Fitting a minibinder to a Flavobacteriales nucleotidyltransferase domain-containing protein

The binder covers a largely nonpolar helical surface and neighboring strands and loops on its target, a nucleotidyltransferase domain-containing protein from Flavobacteriales. All structures and effects described here are computed predictions, scored at the interface rather than measured.

Target: MLKNLIAKDREGFKHLCETHEVASLHAFGSSVAGDFNESSDVDLIVDFKAKDPLRFGELMLALWDKLEGFFGRKVDLLTLRSVKNPVMLSEIDRTKLLVYDGSQAQVLV

Starting binder: KDDSILFLIDFFLSLIRYIKFFSDRDKAKSASKDKKEKVEEERKELIKEAKSLFLAILRALAKQ

Here is the predicted structure of the unmutated complex.
């Protein structure tokens, strides 16, 4: 389960999100509702506190690499805005799970 | 402009999803473990190159 990976180093996960100005991080799809195993990619949706789009892009790229290091596997890091496929949007809406809340600097799983 | 940069971010993320989708399909078609590993290595290289190009574009826009 994805939450077990976060629980192994909850403070490290919190630190990564804090230092990259994460406003919210959600897991979705098979990372939440499917058969999640050691070979599964981690599917995440991120938003950042940054107002500047260039800062947003820089934080996204930096966080992406750090999350792959943290989870020890591939991460698909998305913004909700970037998803246009209605089937994928429906699955995200149905399965999304908030794992980090930047307003409280709090890991929620 | 801010809207143009947000569009580029959205486009970049869509491109990465396409690369993953076609890599996964090619691995599913592959007859051997060696071919699956080669497809995965190509996926990693494409994503690495796409990230590097995208960062260069962001930095170029920051200088304007």
């Amino acid at each position: 389960m994805l939450k077990n990976l976060i629980a192994k180093d909850r403070e490290g996960f919190k630190h990564l999100c804090e230092t990259h100005e994460v406003a919210s991080l959600h897991a979705f799809g098979s990372s939440v509702a499917g058969d999640f195993n050691e070979s599964s990619d981690v599917d995440l949706i991120v938003d950042f506190k940054a107002k500047d789009p260039l800062r947003f892009g820089e934080l996204m790229l930096a966080l992406w690499d750090k999350l792959e290091g943290f989870f020890g596997r591939k991460v698909d890091l998305l913004t909700l805005r970037s998803v246009k496929n209605p089937v994928m949007l429906s699955e995200i809406d149905r399965t999304k799970l908030l794992v980090y809340d930047g307003s409280q600097a709090q890991v929620l799983v | 402009k801010d809207d143009s940069i947000l569009f580029l971010i959205d486009f970049f993320l869509s491109l990465i999803r396409y690369i993953k989708f076609f890599s996964d399909r090619d691995k599913a078609k592959s007859a051997s473990k060696d071919k699956k590993e080669k497809v995965e290595e190509e996926r990693k290289e494409l994503i690495k190159e796409a990230k590097s190009l995208f960062l260069a574009i962001l930095r170029a826009l920051a200088k304007q």

The 64-residue binder meets the target with two helices. Each trial makes substitutions in the working design, the best binder so far, and is judged against it.

What happens on changing isoleucine 16 to threonine and arginine 17 to glutamine in the first helix? The predicted gain is large, and both are kept. Position 16 still touches target Trp64, while position 17 keeps target Leu78 and leaves Met88. Smaller, neutral polar side chains may fit better here, though neither substitution can be credited alone.

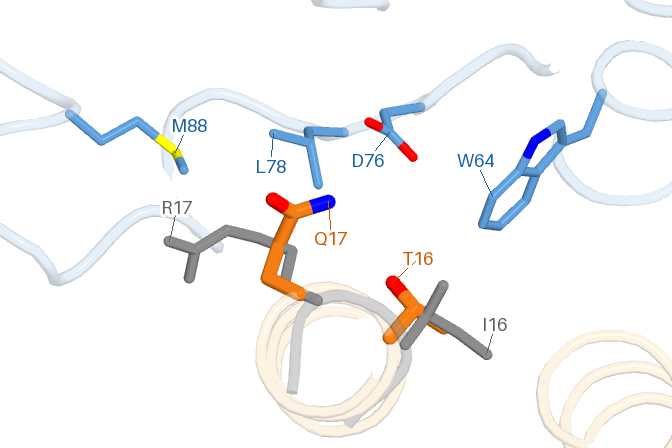
Isoleucine 16 to threonine and arginine 17 to glutamine, old side chains gray and new orange, with target Trp64, Leu78 and Met88 in blue. The close-ups each come from a single predicted structure, whose polar contacts are dashed; the text goes by what most predictions agree on, which may be fewer bonds.

How does isoleucine 9 to lysine fare in the same helix? It comes out far behind in the prediction and is dropped. The isoleucine rests on target Met60, whereas the variant cannot be placed reliably. A charge probably suits this nonpolar spot poorly.

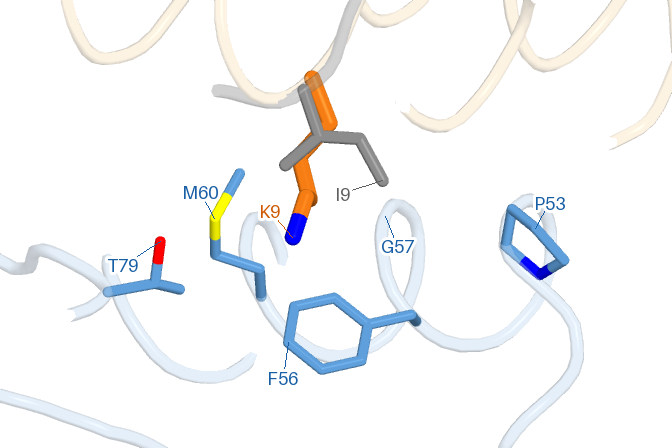
Isoleucine 9 to lysine, near target Pro53, Phe56 and Met60.

What about lysine 1 to arginine with phenylalanine 54 to tryptophan? The pair is inferior by the score and is set aside. Position 1 has no stable target contact either way. On the second helix, tryptophan keeps phenylalanine's contacts with target Met60 and Leu61, but binder Ile9 loses Met60 and binder Phe12 loses both. The larger ring may crowd its neighbors.

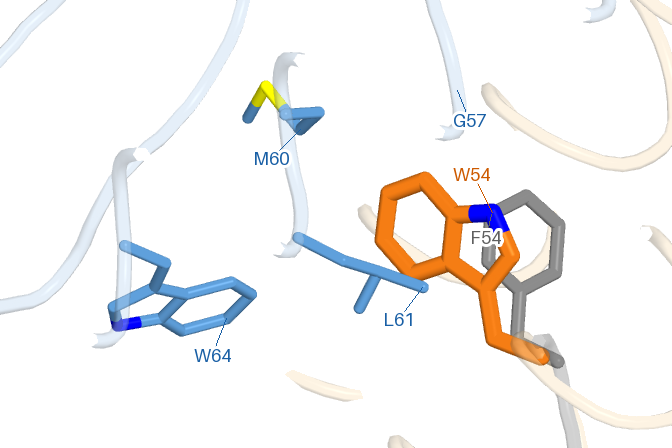
Phenylalanine 54 to tryptophan, beside target Met60 and Leu61.

What follows from serine 14 to alanine and lysine 44 to glutamate? The prediction is about level, so neither is adopted. Position 14 loses a hydrogen bond to the backbone of target Ser82, and position 44 touches target Lys74 with either charge. These features may matter little, or their effects may cancel.

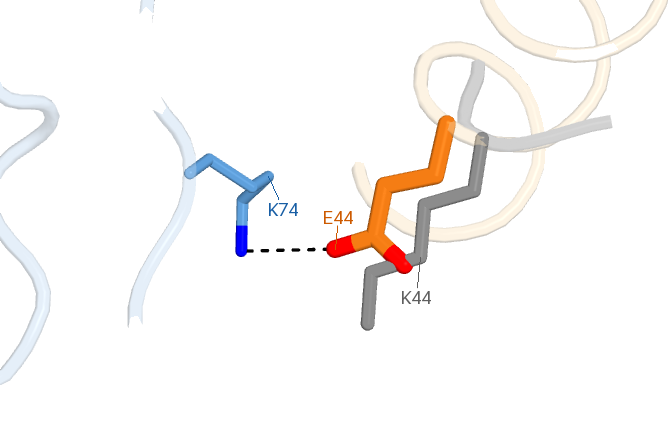
Lysine 44 to glutamate, beside target Lys74.

How do isoleucine 9 to tryptophan and glutamine 17 to histidine compare? They bring a large predicted loss and are discarded. The old residues touch target Met60 and Leu78 respectively, but the variant's placement is too uncertain to assign contacts. Excess bulk at position 9 is one possible cause.

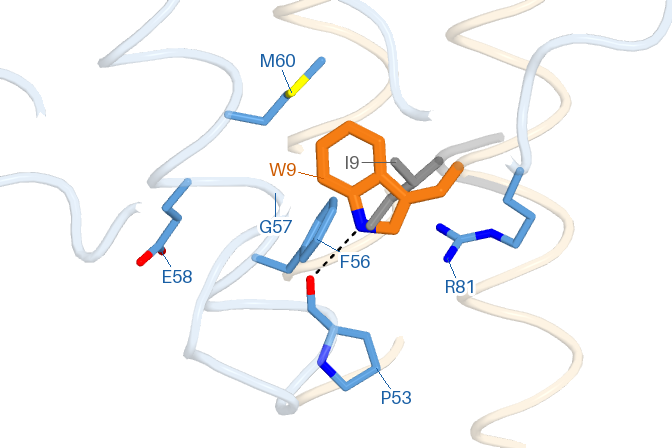
Isoleucine 9 to tryptophan, near target Phe56, Gly57 and Met60.

What comes of leucine 13 to methionine with glutamine 17 to leucine? This first-helix pair is far inferior by the score and is not kept. Position 13 retains target Met60, Leu78 and Ser82 but loses Thr79, while position 17 adds target Met88 to Leu78. Leucine's branched shape may matter at 13, or polarity at 17.

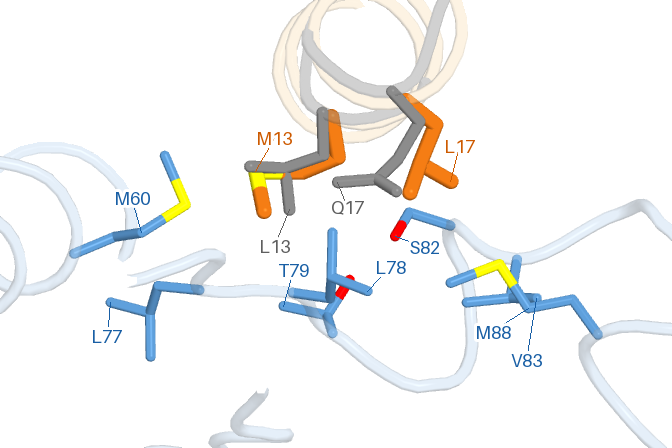
Leucine 13 to methionine and glutamine 17 to leucine, with target Leu78, Thr79 and Met88.

What does leucine 6 to tryptophan do? It comes out far ahead in the prediction and joins the working design. Near the start of the first helix, the ring keeps target Pro53 and reaches Phe56, while binder Ile9 also gains Pro53. A broad aromatic face plausibly covers these nonpolar rings better than leucine can.

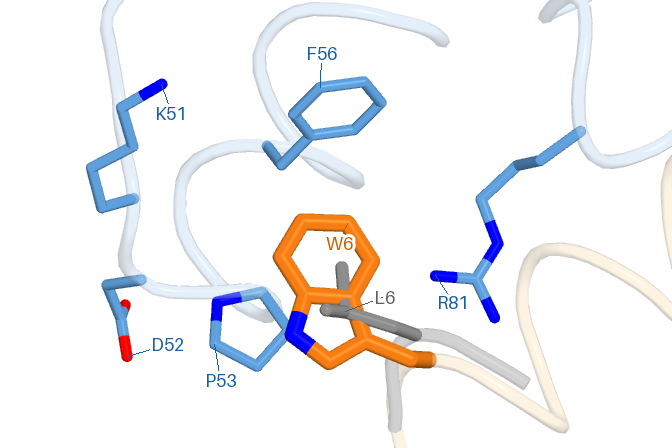
Leucine 6 to tryptophan, beside target Pro53 and Phe56.

And lysine 20 to arginine, farther along that helix? The score is essentially unchanged, so lysine stays. Arginine keeps the salt bridges to target Asp41 and Asp76 and adds Asp43, but binder Arg43 loses its bridge to Asp76. The two arginines may compete for one acidic patch.

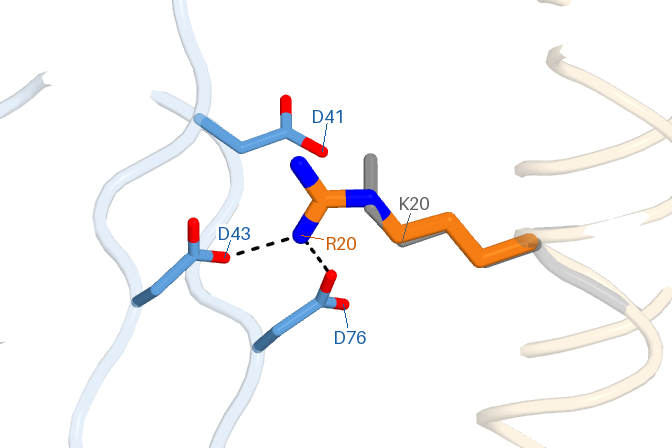
Lysine 20 to arginine, with target Asp41, Asp43 and Asp76.

How does the design respond to arginine 43 to isoleucine and leucine 58 to valine in the second helix? A large predicted loss rules the pair out. Position 43 trades salt bridges with target Asp41 and Asp76 for a graze of Lys74, and position 58 shifts from target Gly57 to Leu54. Binder Ile5, Lys44 and Lys51 also lose contacts, suggesting a broader disturbance in how the helices sit.

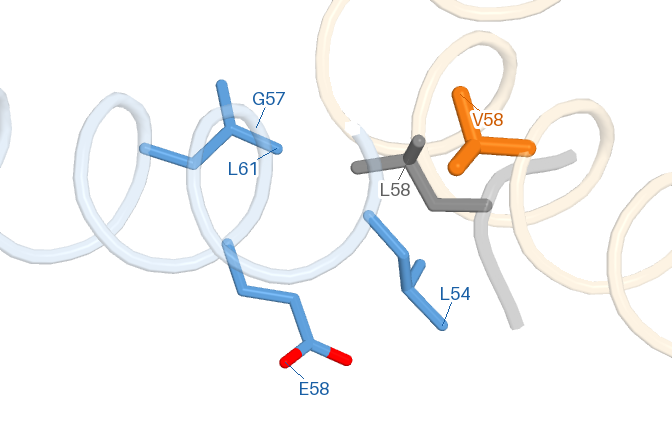
Leucine 58 to valine, near target Leu54 and Gly57.

What results from phenylalanine 54 to tyrosine with alanine 62 to proline? The variant falls far behind in the prediction and is dropped. Tyrosine hydrogen-bonds to the backbone of target Gly57 but loses Met60, as do binder Ile9 and Phe12. Proline gives up alanine's faint contact with target Leu54. The hydroxyl may disrupt nonpolar packing, and proline may distort the helix end.

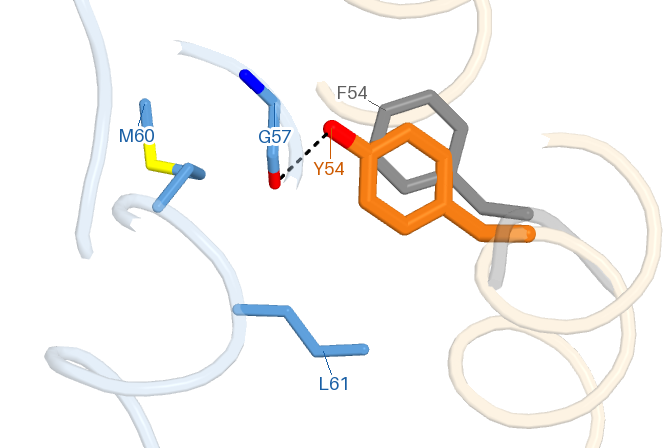
Phenylalanine 54 to tyrosine, with target Gly57, Met60 and Leu61.

What if tryptophan 6 to methionine accompanies isoleucine 9 to tryptophan? The result is far inferior by the score, and neither is retained. Methionine still meets target Pro53 and Phe56. Position 9 exchanges packing against target Pro53 and Met60 for Phe56, Gly57 and a hydrogen bond to Pro53's backbone. Binder Phe12 loses target Met60 and binder Leu13 loses target Leu78, again suggesting too much bulk at 9.

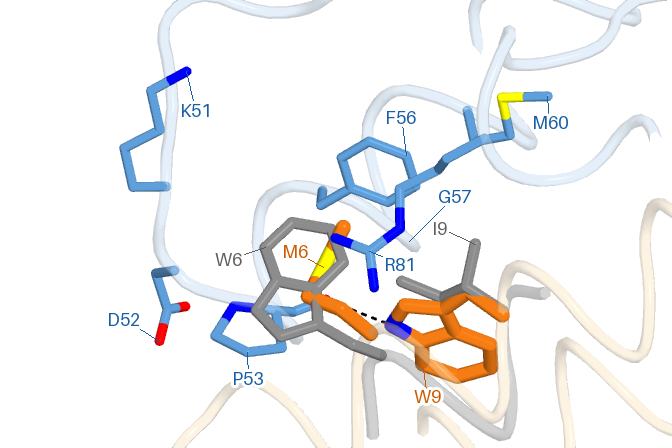
Tryptophan 6 to methionine and isoleucine 9 to tryptophan, near target Pro53, Phe56 and Met60.

How do tryptophan 6 to glutamate and aspartate 10 to tryptophan fare? The predicted loss is large, so the working design stands. Glutamate loses target Phe56 and only brushes Pro53. Position 10 gives up its salt bridge to target Arg81 to lie against Ser82 and Lys84. Losing either the aromatic cover or that charge pair could be costly.

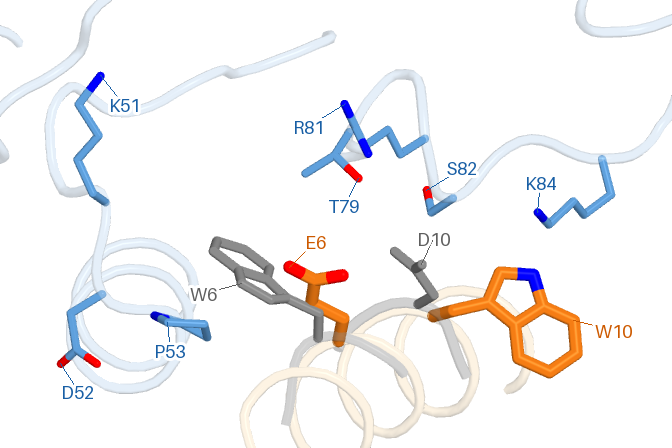
Tryptophan 6 to glutamate and aspartate 10 to tryptophan, with target Pro53, Arg81 and Lys84.

What about arginine 43 to lysine with lysine 51 to isoleucine? They come out far behind in the prediction and are rejected. Binder Lys51 lies across target Leu61 and Trp64 and forms salt bridges with Asp65 and Glu68. Isoleucine cannot supply that charge, but without a dependable model of the variant, this explanation is tentative.

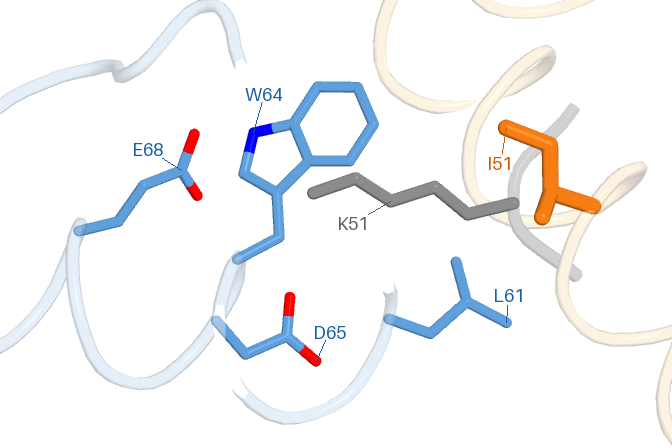
Lysine 51 to isoleucine, laid onto the earlier design's pose, with target Leu61, Trp64, Asp65 and Glu68.

What is the effect of serine 14 to glutamine and arginine 43 to tyrosine? The pair is superior by the score and is carried forward. Glutamine loses serine's hydrogen bond and merely skims target Ser82 and Lys84. Tyrosine replaces the bridges to target Asp41 and Asp76 with packing against Lys74, which also gains a salt bridge from binder Glu40. Better engagement of that lysine may outweigh the losses, though neither substitution is tested alone.

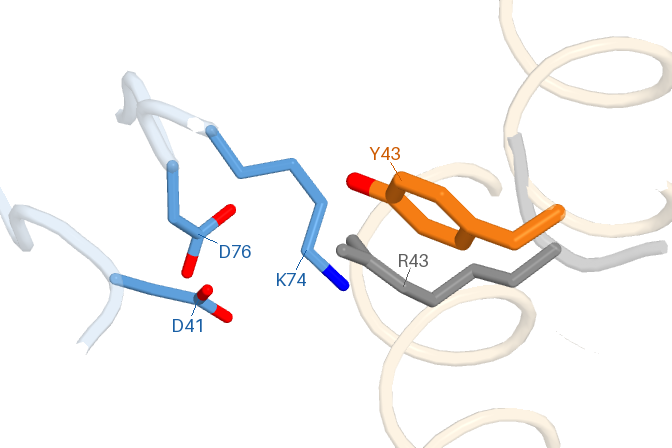
Arginine 43 to tyrosine, with target Asp41, Lys74 and Asp76.

Where do threonine 16 to tyrosine and glutamate 40 to phenylalanine lead? They give a predicted loss and are set aside. Tyrosine keeps target Trp64 and adds Leu78 and a hydrogen bond to Asp76. However, target Lys74 loses its salt bridge with position 40 and its contact with binder Tyr43, which may cost more than the additions return.

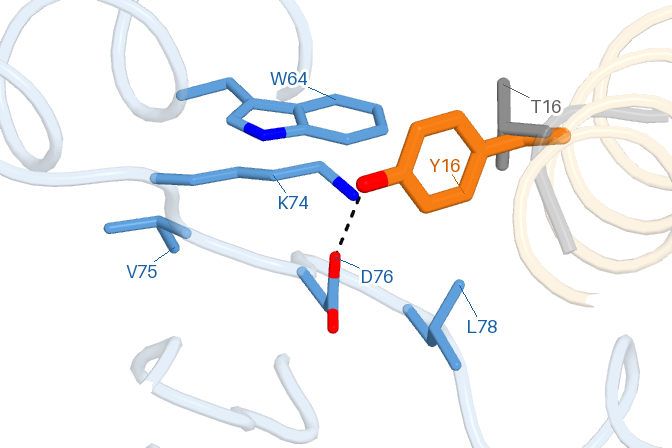
Threonine 16 to tyrosine, beside target Trp64, Asp76 and Leu78.

What does leucine 13 to tyrosine do? It is far inferior by the score, so leucine stays. The ring keeps target Leu78 and Ser82 and reaches Val83, but leaves Met60 and Thr79, and binder Ile9 loses Met60 too. New hydrogen bonds elsewhere apparently cannot replace leucine's compact fit.

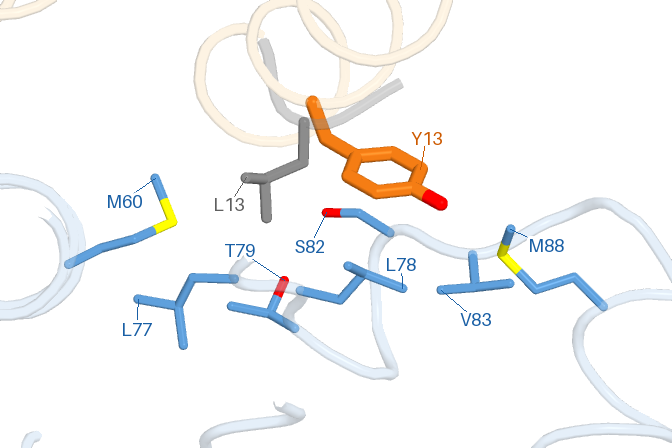
Leucine 13 to tyrosine, among target Met60, Leu78, Thr79 and Val83.

The best design overall, far ahead of the start in the prediction, carries the new residues Trp6, Gln14, Thr16, Gln17 and Tyr43.

Final binder: KDDSIWFLIDFFLQLTQYIKFFSDRDKAKSASKDKKEKVEEEYKELIKEAKSLFLAILRALAKQ

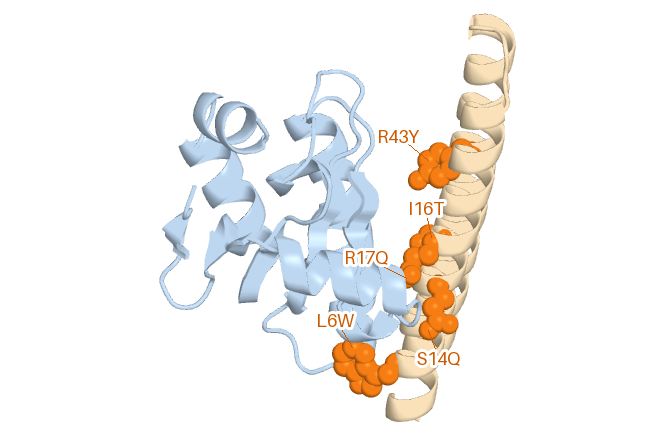
The final complex, target pale blue and binder pale orange, with side chains that differ from the start as orange spheres.

For this target, the predictions favor a closely fitted nonpolar core: binder Trp6 against target Pro53 and Phe56, and the binder's branched Ile9 and Leu13 and aromatic Phe12 and Phe54 around target Met60. Beside it, they favor neutral polar residues at binder positions 16 and 17, taken as a pair. At the rim, the preferred design matches binder Asp10, Lys20 and Lys51 to target Arg81, Asp41 and Asp65 respectively, and sets binder Glu40 and Tyr43 against target Lys74.

The predictions argue against charge or bulk at binder position 9, replacing leucine at 13, and enlarging the side chain at 54, although much of that evidence comes from paired substitutions. They do not reward extra hydrogen bonds that come at the expense of packing around target Met60.